# Designing an antibody against a DUF7678 protein

An arginine sits on a loop of the target, a DUF7678 domain-containing protein from Eubacteriales, offering a binder both a positive charge and a long flank to pack against. The binder is an antibody Fv. All structures, and all judgments of whether binding rises, falls or holds, come from computation rather than measurement.

Target: MWKDGIIDGYRYQVKVFDEGSEFGINGGRISKLWMQKDGKEAANYDRGWDVRPTGKAKAAYEKLLAMYN

Starting design: VH: QVQLQESGPGLVKPSETLSLTCTVSGGLNDDDDSTWIRQPPGKGLEWIGYIFGRERTKYNPSLKSRVTISVDTSKSQFSLKLSSVTAADTAVYYCATTVFKSSTKDYAIDVWGHGTTVTVSS VL: DIQMTQSPSSVSASVGDRVTITCRASQGISKSLAWYQQKPGKAPKLLIYAASYLQSGVPSRFSGSGSGTDFTLTISSLQPEDFATYYCQQVRSSRTTFGQGTKVEIK

A model of the two together, with the target as the first chain:
Amino acid sequence: MWKDGIIDGYRYQVKVFDEGSEFGINGGRISKLWMQKDGKEAANYDRGWDVRPTGKAKAAYEKLLAMYN
Amino acid sequence: QVQLQESGPGLVKPSETLSLTCTVSGGLNDDDDSTWIRQPPGKGLEWIGYIFGRERTKYNPSLKSRVTISVDTSKSQFSLKLSSVTAADTAVYYCATTVFKSSTKDYAIDVWGHGTTVTVSS
Amino acid sequence: DIQMTQSPSSVSASVGDRVTITCRASQGISKSLAWYQQKPGKAPKLLIYAASYLQSGVPSRFSGSGSGTDFTLTISSLQPEDFATYYCQQVRSSRTTFGQGTKVEIK
């Protein structure tokens, strides 16, 4: 199930399963995660990271983990 | 049952842009990865990339600088553009859907298009 | 990237033969491996996913096994319609890769 919104100014999209899996972030329920701010990609995860969140994006990402993972 | 059909020019000149469209019967499924794969004559399968969440892409690093995959939800289509083509880009191009199999919690390419041959020639 | 190596490159076999094809990953992929069958002029068709699970409609003479780096596709009794090229694919990474293919030919 896709969830989307804005957190700490970052636009995000997450694909969330009912249960954790090996493909989820930290074995969790988030299987895909994307974040963007000001036209710049801040995170991109799908079976691994293409863009890891850093700085303020990482703090926002940790909130997404708490909300959905 | 979802069916996929590729369309586009079969002949492309070197240095130009190859452009293909995949039409998805029954509409695009946001849960699936809309995927492009190619096969040069007499050779194996090469993954090109996919689009997910309707706007997010991942590409084969060897092609990344030349590839764009996009979606048109109003037409139930996703597309491939490959720029600056050479003879090495001659192949059968397939669109496909990659799905997460919930019972095994693993991925597979479930449905393939019929394939369209693209020849790069002067 | 995870490289997938198939062997043999080709096999000549008769109807009724047991055919075994192997696929080796350059690093561990757990059970995240699929097998595809491709006949000349046709798109590939999914046979097996998650290393050992048959896709709906695939005959039970096809089986898959393995985990980690070493995987096997077995056709227990080769039929005329099984002469084709077979590909493995690792799906552990989003940067998915295929083996080079194994052609099963009439002896």

Numbering is sequential along each chain. Antibody residues are marked VH or VL; the rest are the target's. Initially, VH Asp33 forms salt bridges with Lys32 and Arg47, CDR-H2 lies against the strands carrying Trp2 and Trp34, and CDR-H3 covers Phe17 and Phe23.

## Variant 1

VH Val99, in CDR-H3, has no steady target contact. Would the binder be predicted to bind better or worse after VH V99H?

Result: Neither; it should be similar. Histidine makes no steady contact either, and the starting design remains the running best.

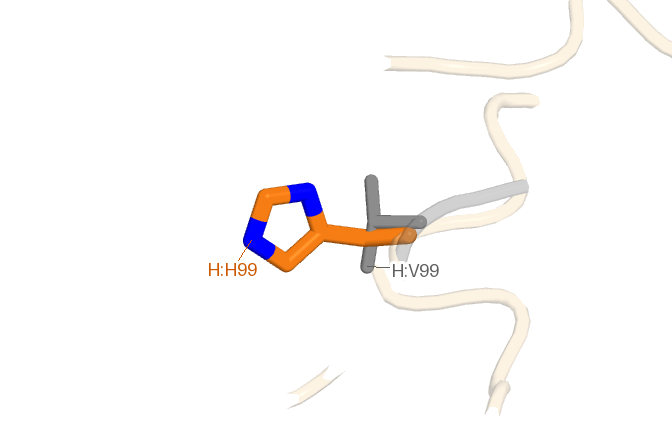
VH V99H, with no target residue near enough to draw; close-ups show old side chains in gray, new ones in orange and target residues in blue. Dashes in these pictures mark polar contacts in a single prediction; the description keeps to bonds found in a majority of the models.

## Variant 2

In CDR-H3, VH Phe100 packs on Phe17, while VH Lys105 pairs with Glu19 and contacts Gly20 and Ser21. Would a variant with VH F100Y and K105D be expected to lose grip?

Result: No, its predicted grip stays about the same. Tyrosine still packs on Phe17. Aspartate gives up the salt bridge but hydrogen-bonds to Ser21 and the Glu22 backbone, perhaps compensating. Neither change is kept.

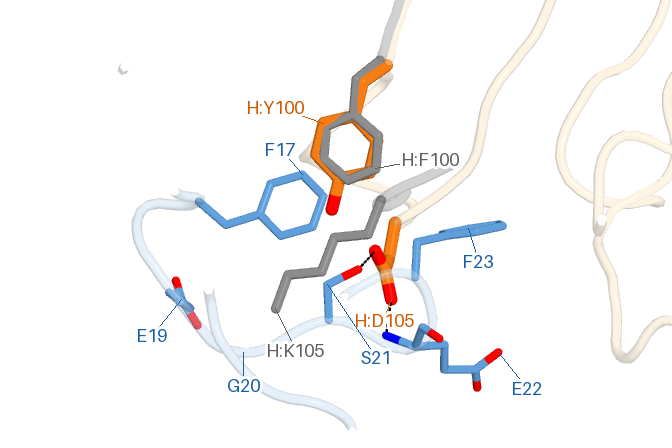
VH F100Y and K105D with Phe17, Phe23 and the Glu19–Glu22 stretch.

## Variant 3

VH Asp32 in CDR-H1 has no steady contact, and VL Ser32 in CDR-L1 grazes Phe23. How should a variant with VH D32Y and VL S32A bind compared with the running best?

Result: It is predicted to bind more tightly, and both changes are carried forward. The tyrosine finds no steady partner, but the alanine packs on Phe23. VL Ser30 gains a hydrogen bond to Glu22 as VL Arg92 lets go of it. A methyl group plausibly suits the aromatic ring better than a hydroxyl, though neither change is tested alone.

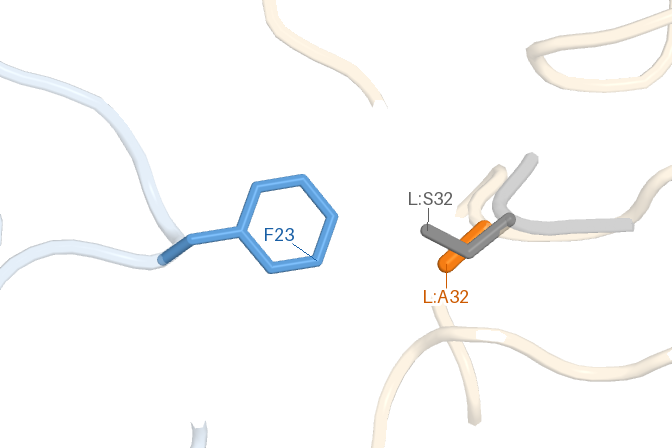
VL S32A beside Phe23.

## Variant 4

VH Lys105 still holds Glu19, Gly20 and Ser21, and VL Ser93 in CDR-L3 brushes Arg47. Do VH K105S and VL S93T weaken or strengthen predicted binding?

Result: They weaken it and are dropped. The threonine's backbone hydrogen-bonds to Arg47, but the new serine has no steady contact, and VH Phe100 and VH Asp106 come off Phe23. Losing hold of this loop may be the cost.

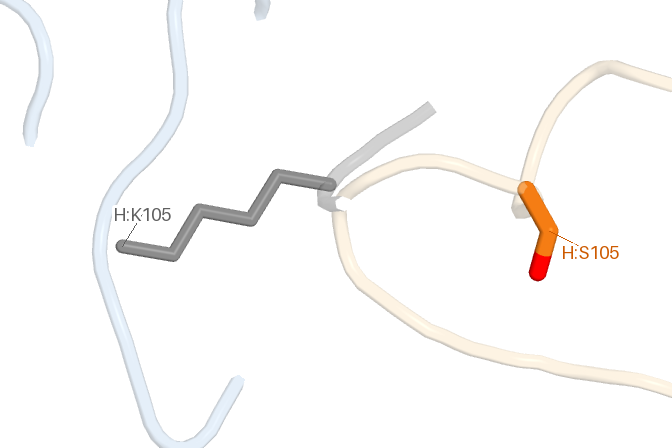
VH K105S, with the old binder laid onto the new pose and no target residue near enough to draw.

## Variant 5

VH Tyr107 in CDR-H3 packs on Phe23 and Arg47, and VL Ser93 lightly touches Arg47. What do VH Y107F and VL S93P do to predicted affinity?

Result: They lower it sharply and are discarded. No reliable pose emerges, so contacts cannot explain the drop. The missing hydroxyl, proline's constraint on the CDR-L3 backbone, or both could be responsible.

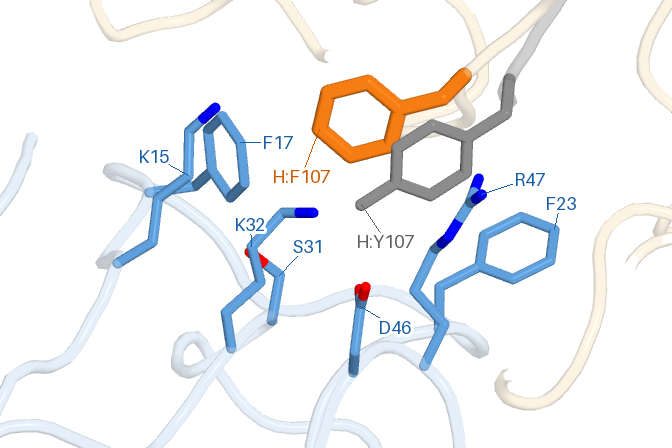
VH Y107F with nearby target residues, including Phe23, Lys32, Asp46 and Arg47.

## Variant 6

VH Asp106 in CDR-H3 packs on Phe23. Is binding expected to get worse or better with VH D106G?

Result: Better, most likely, and this becomes the running best. Glycine hardly reaches Phe23, but VH Ser103 gains a hydrogen bond to Glu19 and packs on Ser21, while VH Lys105 releases Gly20 and Ser21. VL Arg92 regains its Glu22 salt bridge. Removing a negative charge near an acidic loop may help, as may glycine's flexibility.

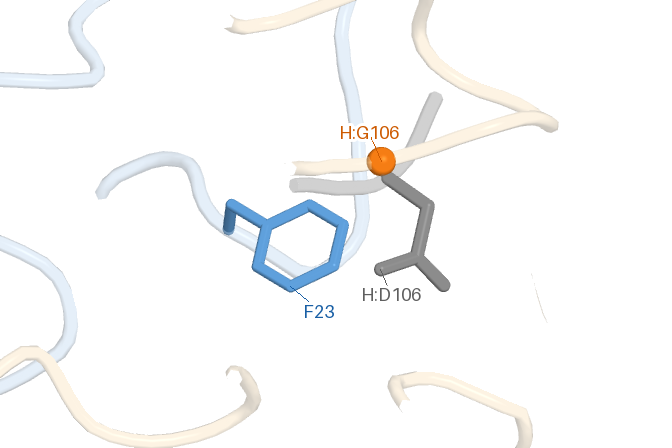
VH D106G beside Phe23.

## Variant 7

VH Phe100 now packs on Phe17 and Phe23, and VH Tyr107 on Phe23 and Arg47. Would the binder be predicted to bind better or worse after VH F100Y and Y107H?

Result: Worse, apparently, so neither stays. The new tyrosine extends its packing to Lys15, Ser31 and Lys32. Histidine hydrogen-bonds to Lys32 and Arg47 but leaves Phe23, and the VL Arg92 salt bridge disappears. The added contacts seem not to repay these losses.

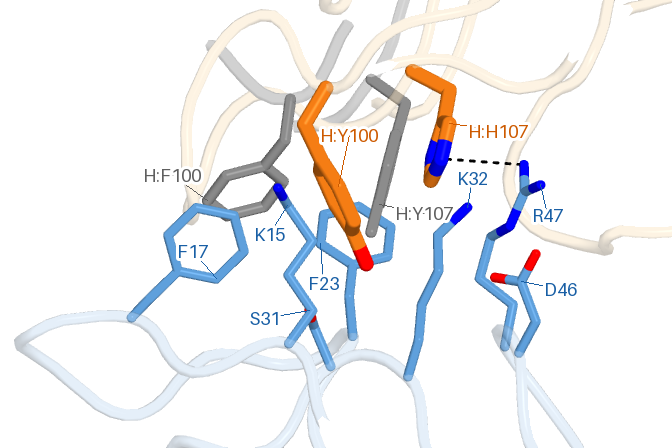
VH F100Y and Y107H with target residues including Phe17, Phe23, Lys32 and Arg47.

## Variant 8

The same aromatic pair covers Phe17, Phe23 and Arg47. Would a variant with VH F100I and Y107W be expected to lose grip?

Result: Yes, its predicted grip loosens, and it is set aside. Tryptophan retains Phe23 and Arg47, but isoleucine reaches only Phe17. The branched chain may fit poorly, or the larger ring may displace its neighbors.

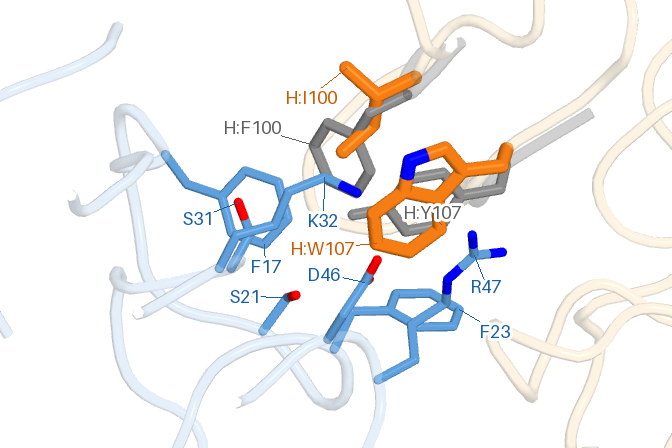
VH F100I and Y107W with target residues including Phe17, Phe23 and Arg47.

## Variant 9

VH Tyr107 spans Phe23 and Arg47. How should the VH Y107L variant bind compared with the running best?

Result: It is predicted to bind more weakly, so tyrosine stays. Leucine packs on Arg47 but misses Phe23. This lone change suggests that hydrophobicity is insufficient without the ring's reach and flat face.

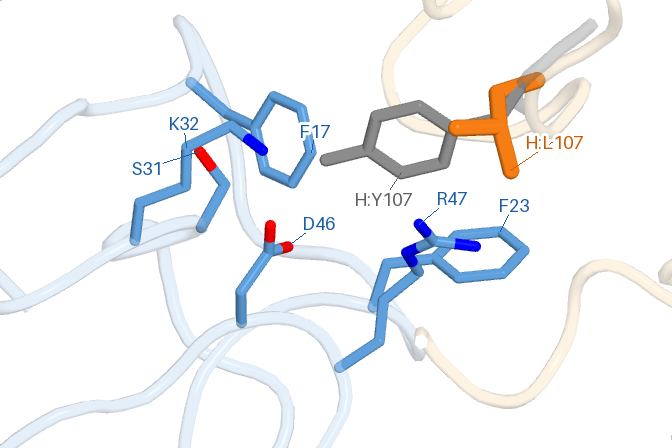
VH Y107L with target residues including Phe23 and Arg47.

## Variant 10

VH Tyr107 again starts against Phe23 and Arg47. Does VH Y107A weaken or strengthen predicted binding?

Result: It weakens it and is not kept. Alanine only skims Arg47. VH Phe100 now packs on that arginine, but apparently cannot make up for the missing ring.

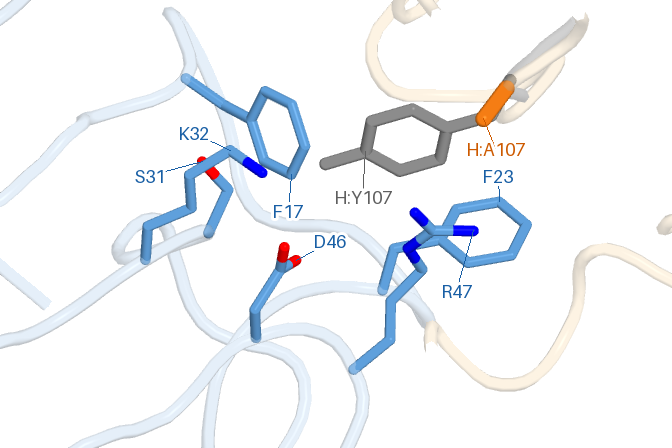
VH Y107A with target residues including Phe17, Phe23 and Arg47.

## Variant 11

VH Gly53 in CDR-H2 grazes Trp2 and Gln13. VH Ser103 in CDR-H3 hydrogen-bonds to Glu19 and packs on it and Ser21. What do VH G53F and S103V do to predicted affinity?

Result: Nothing meaningful, and the running best stands. Phenylalanine packs on Trp2 and Gln13, while VH Asp30 loses its Trp2 packing. Valine keeps the serine's packing without its hydrogen bond. Gains and losses may cancel.

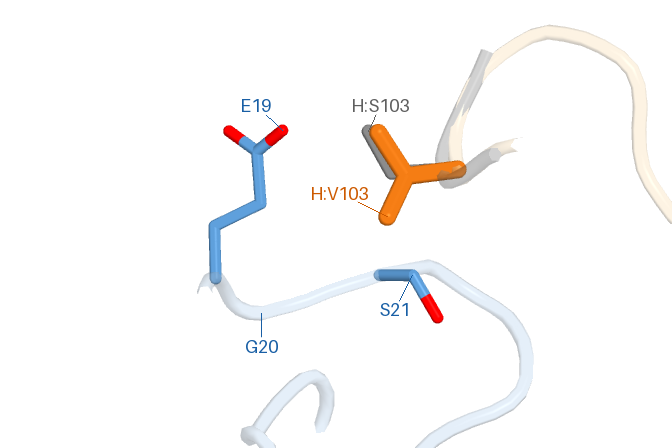
VH S103V beside Glu19, Gly20 and Ser21.

## Variant 12

VH Phe52 in CDR-H2 packs on Trp2 and Lys32, and VL Ser93 brushes Arg47. Is binding expected to get worse or better with VH F52D and VL S93T?

Result: Much better, most likely, and both are carried forward. Aspartate keeps the packing and adds a salt bridge to Lys32, despite lying near the like-charged Asp46. VH Arg54 now packs on Trp2 and Gln13 and pairs with Asp4, though VH Lys58 loses some contact with Asp46 and Asp50. Threonine still only brushes Arg47. The new charge pairs are a plausible explanation, but neither change is isolated.

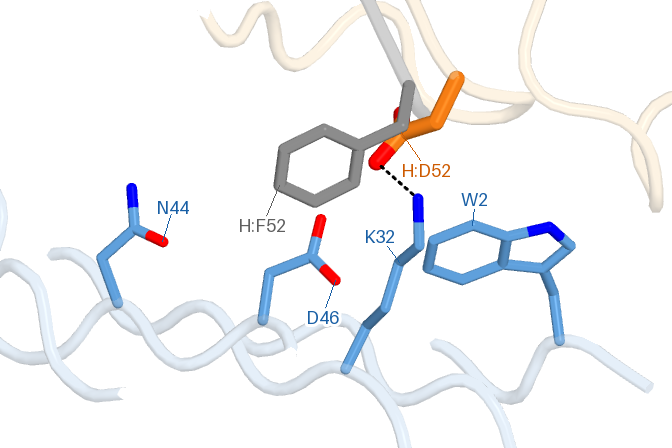
VH F52D with Trp2, Lys32, Asn44 and Asp46.

## Variant 13

VH Tyr32 lightly touches Lys15, and VH Phe100 packs on Phe17 and Phe23. Would the binder be predicted to bind better or worse after VH Y32F and F100M?

Result: Neither; it should be similar, and the changes are not adopted. The new phenylalanine has no steady contact. Methionine covers both target rings, suggesting that a flexible nonpolar chain can serve here.

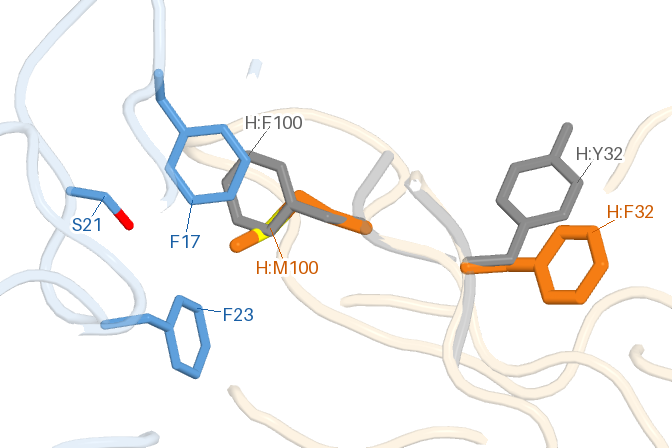
VH Y32F and F100M with Phe17, Ser21 and Phe23.

## Variant 14

VH Arg56 in CDR-H2 hydrogen-bonds to Gln13 and packs on Trp34. Would the VH R56G variant be expected to lose grip?

Result: No, its predicted grip holds, although glycine makes no steady contact. The arginine remains in the running best but seems to contribute little overall.

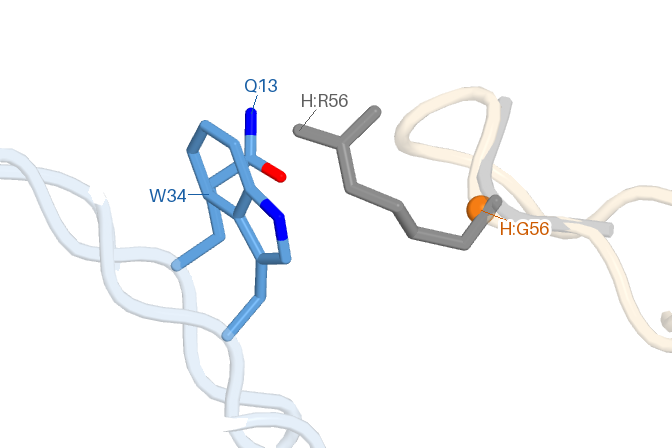
VH R56G with Gln13 and Trp34.

## Variant 15

VL Arg92 in CDR-L3 engages Glu22 through packing, a salt bridge and a hydrogen bond to its backbone. How should the VL R92Y variant bind compared with the running best?

Result: It is predicted to bind about as well and is not adopted. Tyrosine only skims Glu22, Phe23 and Arg47, so the salt bridge appears dispensable.

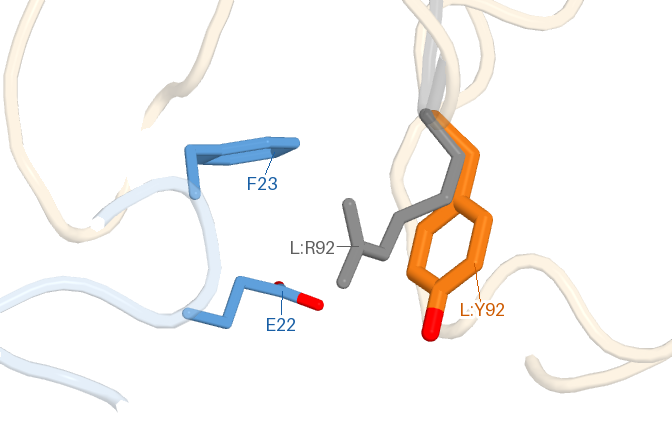
VL R92Y with Glu22 and Phe23.

## What the target wants

The overall best is variant 12, carrying VH D32Y, F52D and D106G with VL S32A and S93T. It is predicted to bind far better than the start, with a confidently modelled interface.

Final design: VH: QVQLQESGPGLVKPSETLSLTCTVSGGLNDDYDSTWIRQPPGKGLEWIGYIDGRERTKYNPSLKSRVTISVDTSKSQFSLKLSSVTAADTAVYYCATTVFKSSTKGYAIDVWGHGTTVTVSS VL: DIQMTQSPSSVSASVGDRVTITCRASQGISKALAWYQQKPGKAPKLLIYAASYLQSGVPSRFSGSGSGTDFTLTISSLQPEDFATYYCQQVRTSRTTFGQGTKVEIK

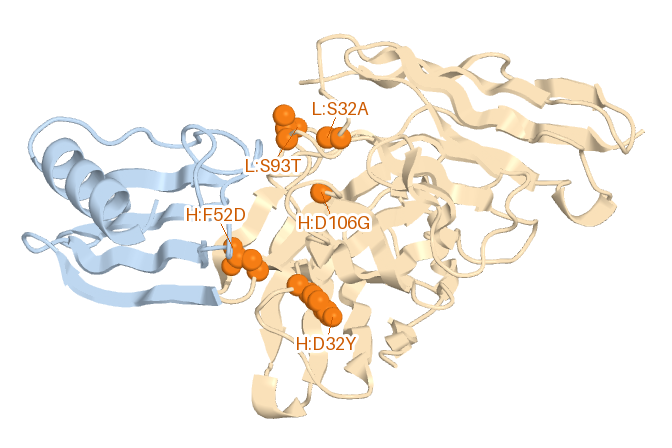
The final complex, with the target pale blue, the binder pale orange and side chains that differ from the start as orange spheres.

The predictions favor tyrosine at VH 107, spanning Phe23 and Arg47, and phenylalanine or methionine at VH 100, covering Phe17 and Phe23. Small residues fit beside Phe23: glycine at VH 106 and, less certainly, alanine at VL 32.

They also favor complementary charges, with aspartate at VH 52 facing Lys32. In the best model, VH Asp33 pairs with Lys32 and Arg47, VH Arg54 with Asp4, and VH Lys58 and VL Arg95 with Asp50, although these four positions are never varied. VH 56, VH 99 and VL 92 tolerate the replacements tried.

The predictions argue against smaller aliphatic residues at VH 107, against uncovering Phe23, and against combining VH Y107F with VL S93P.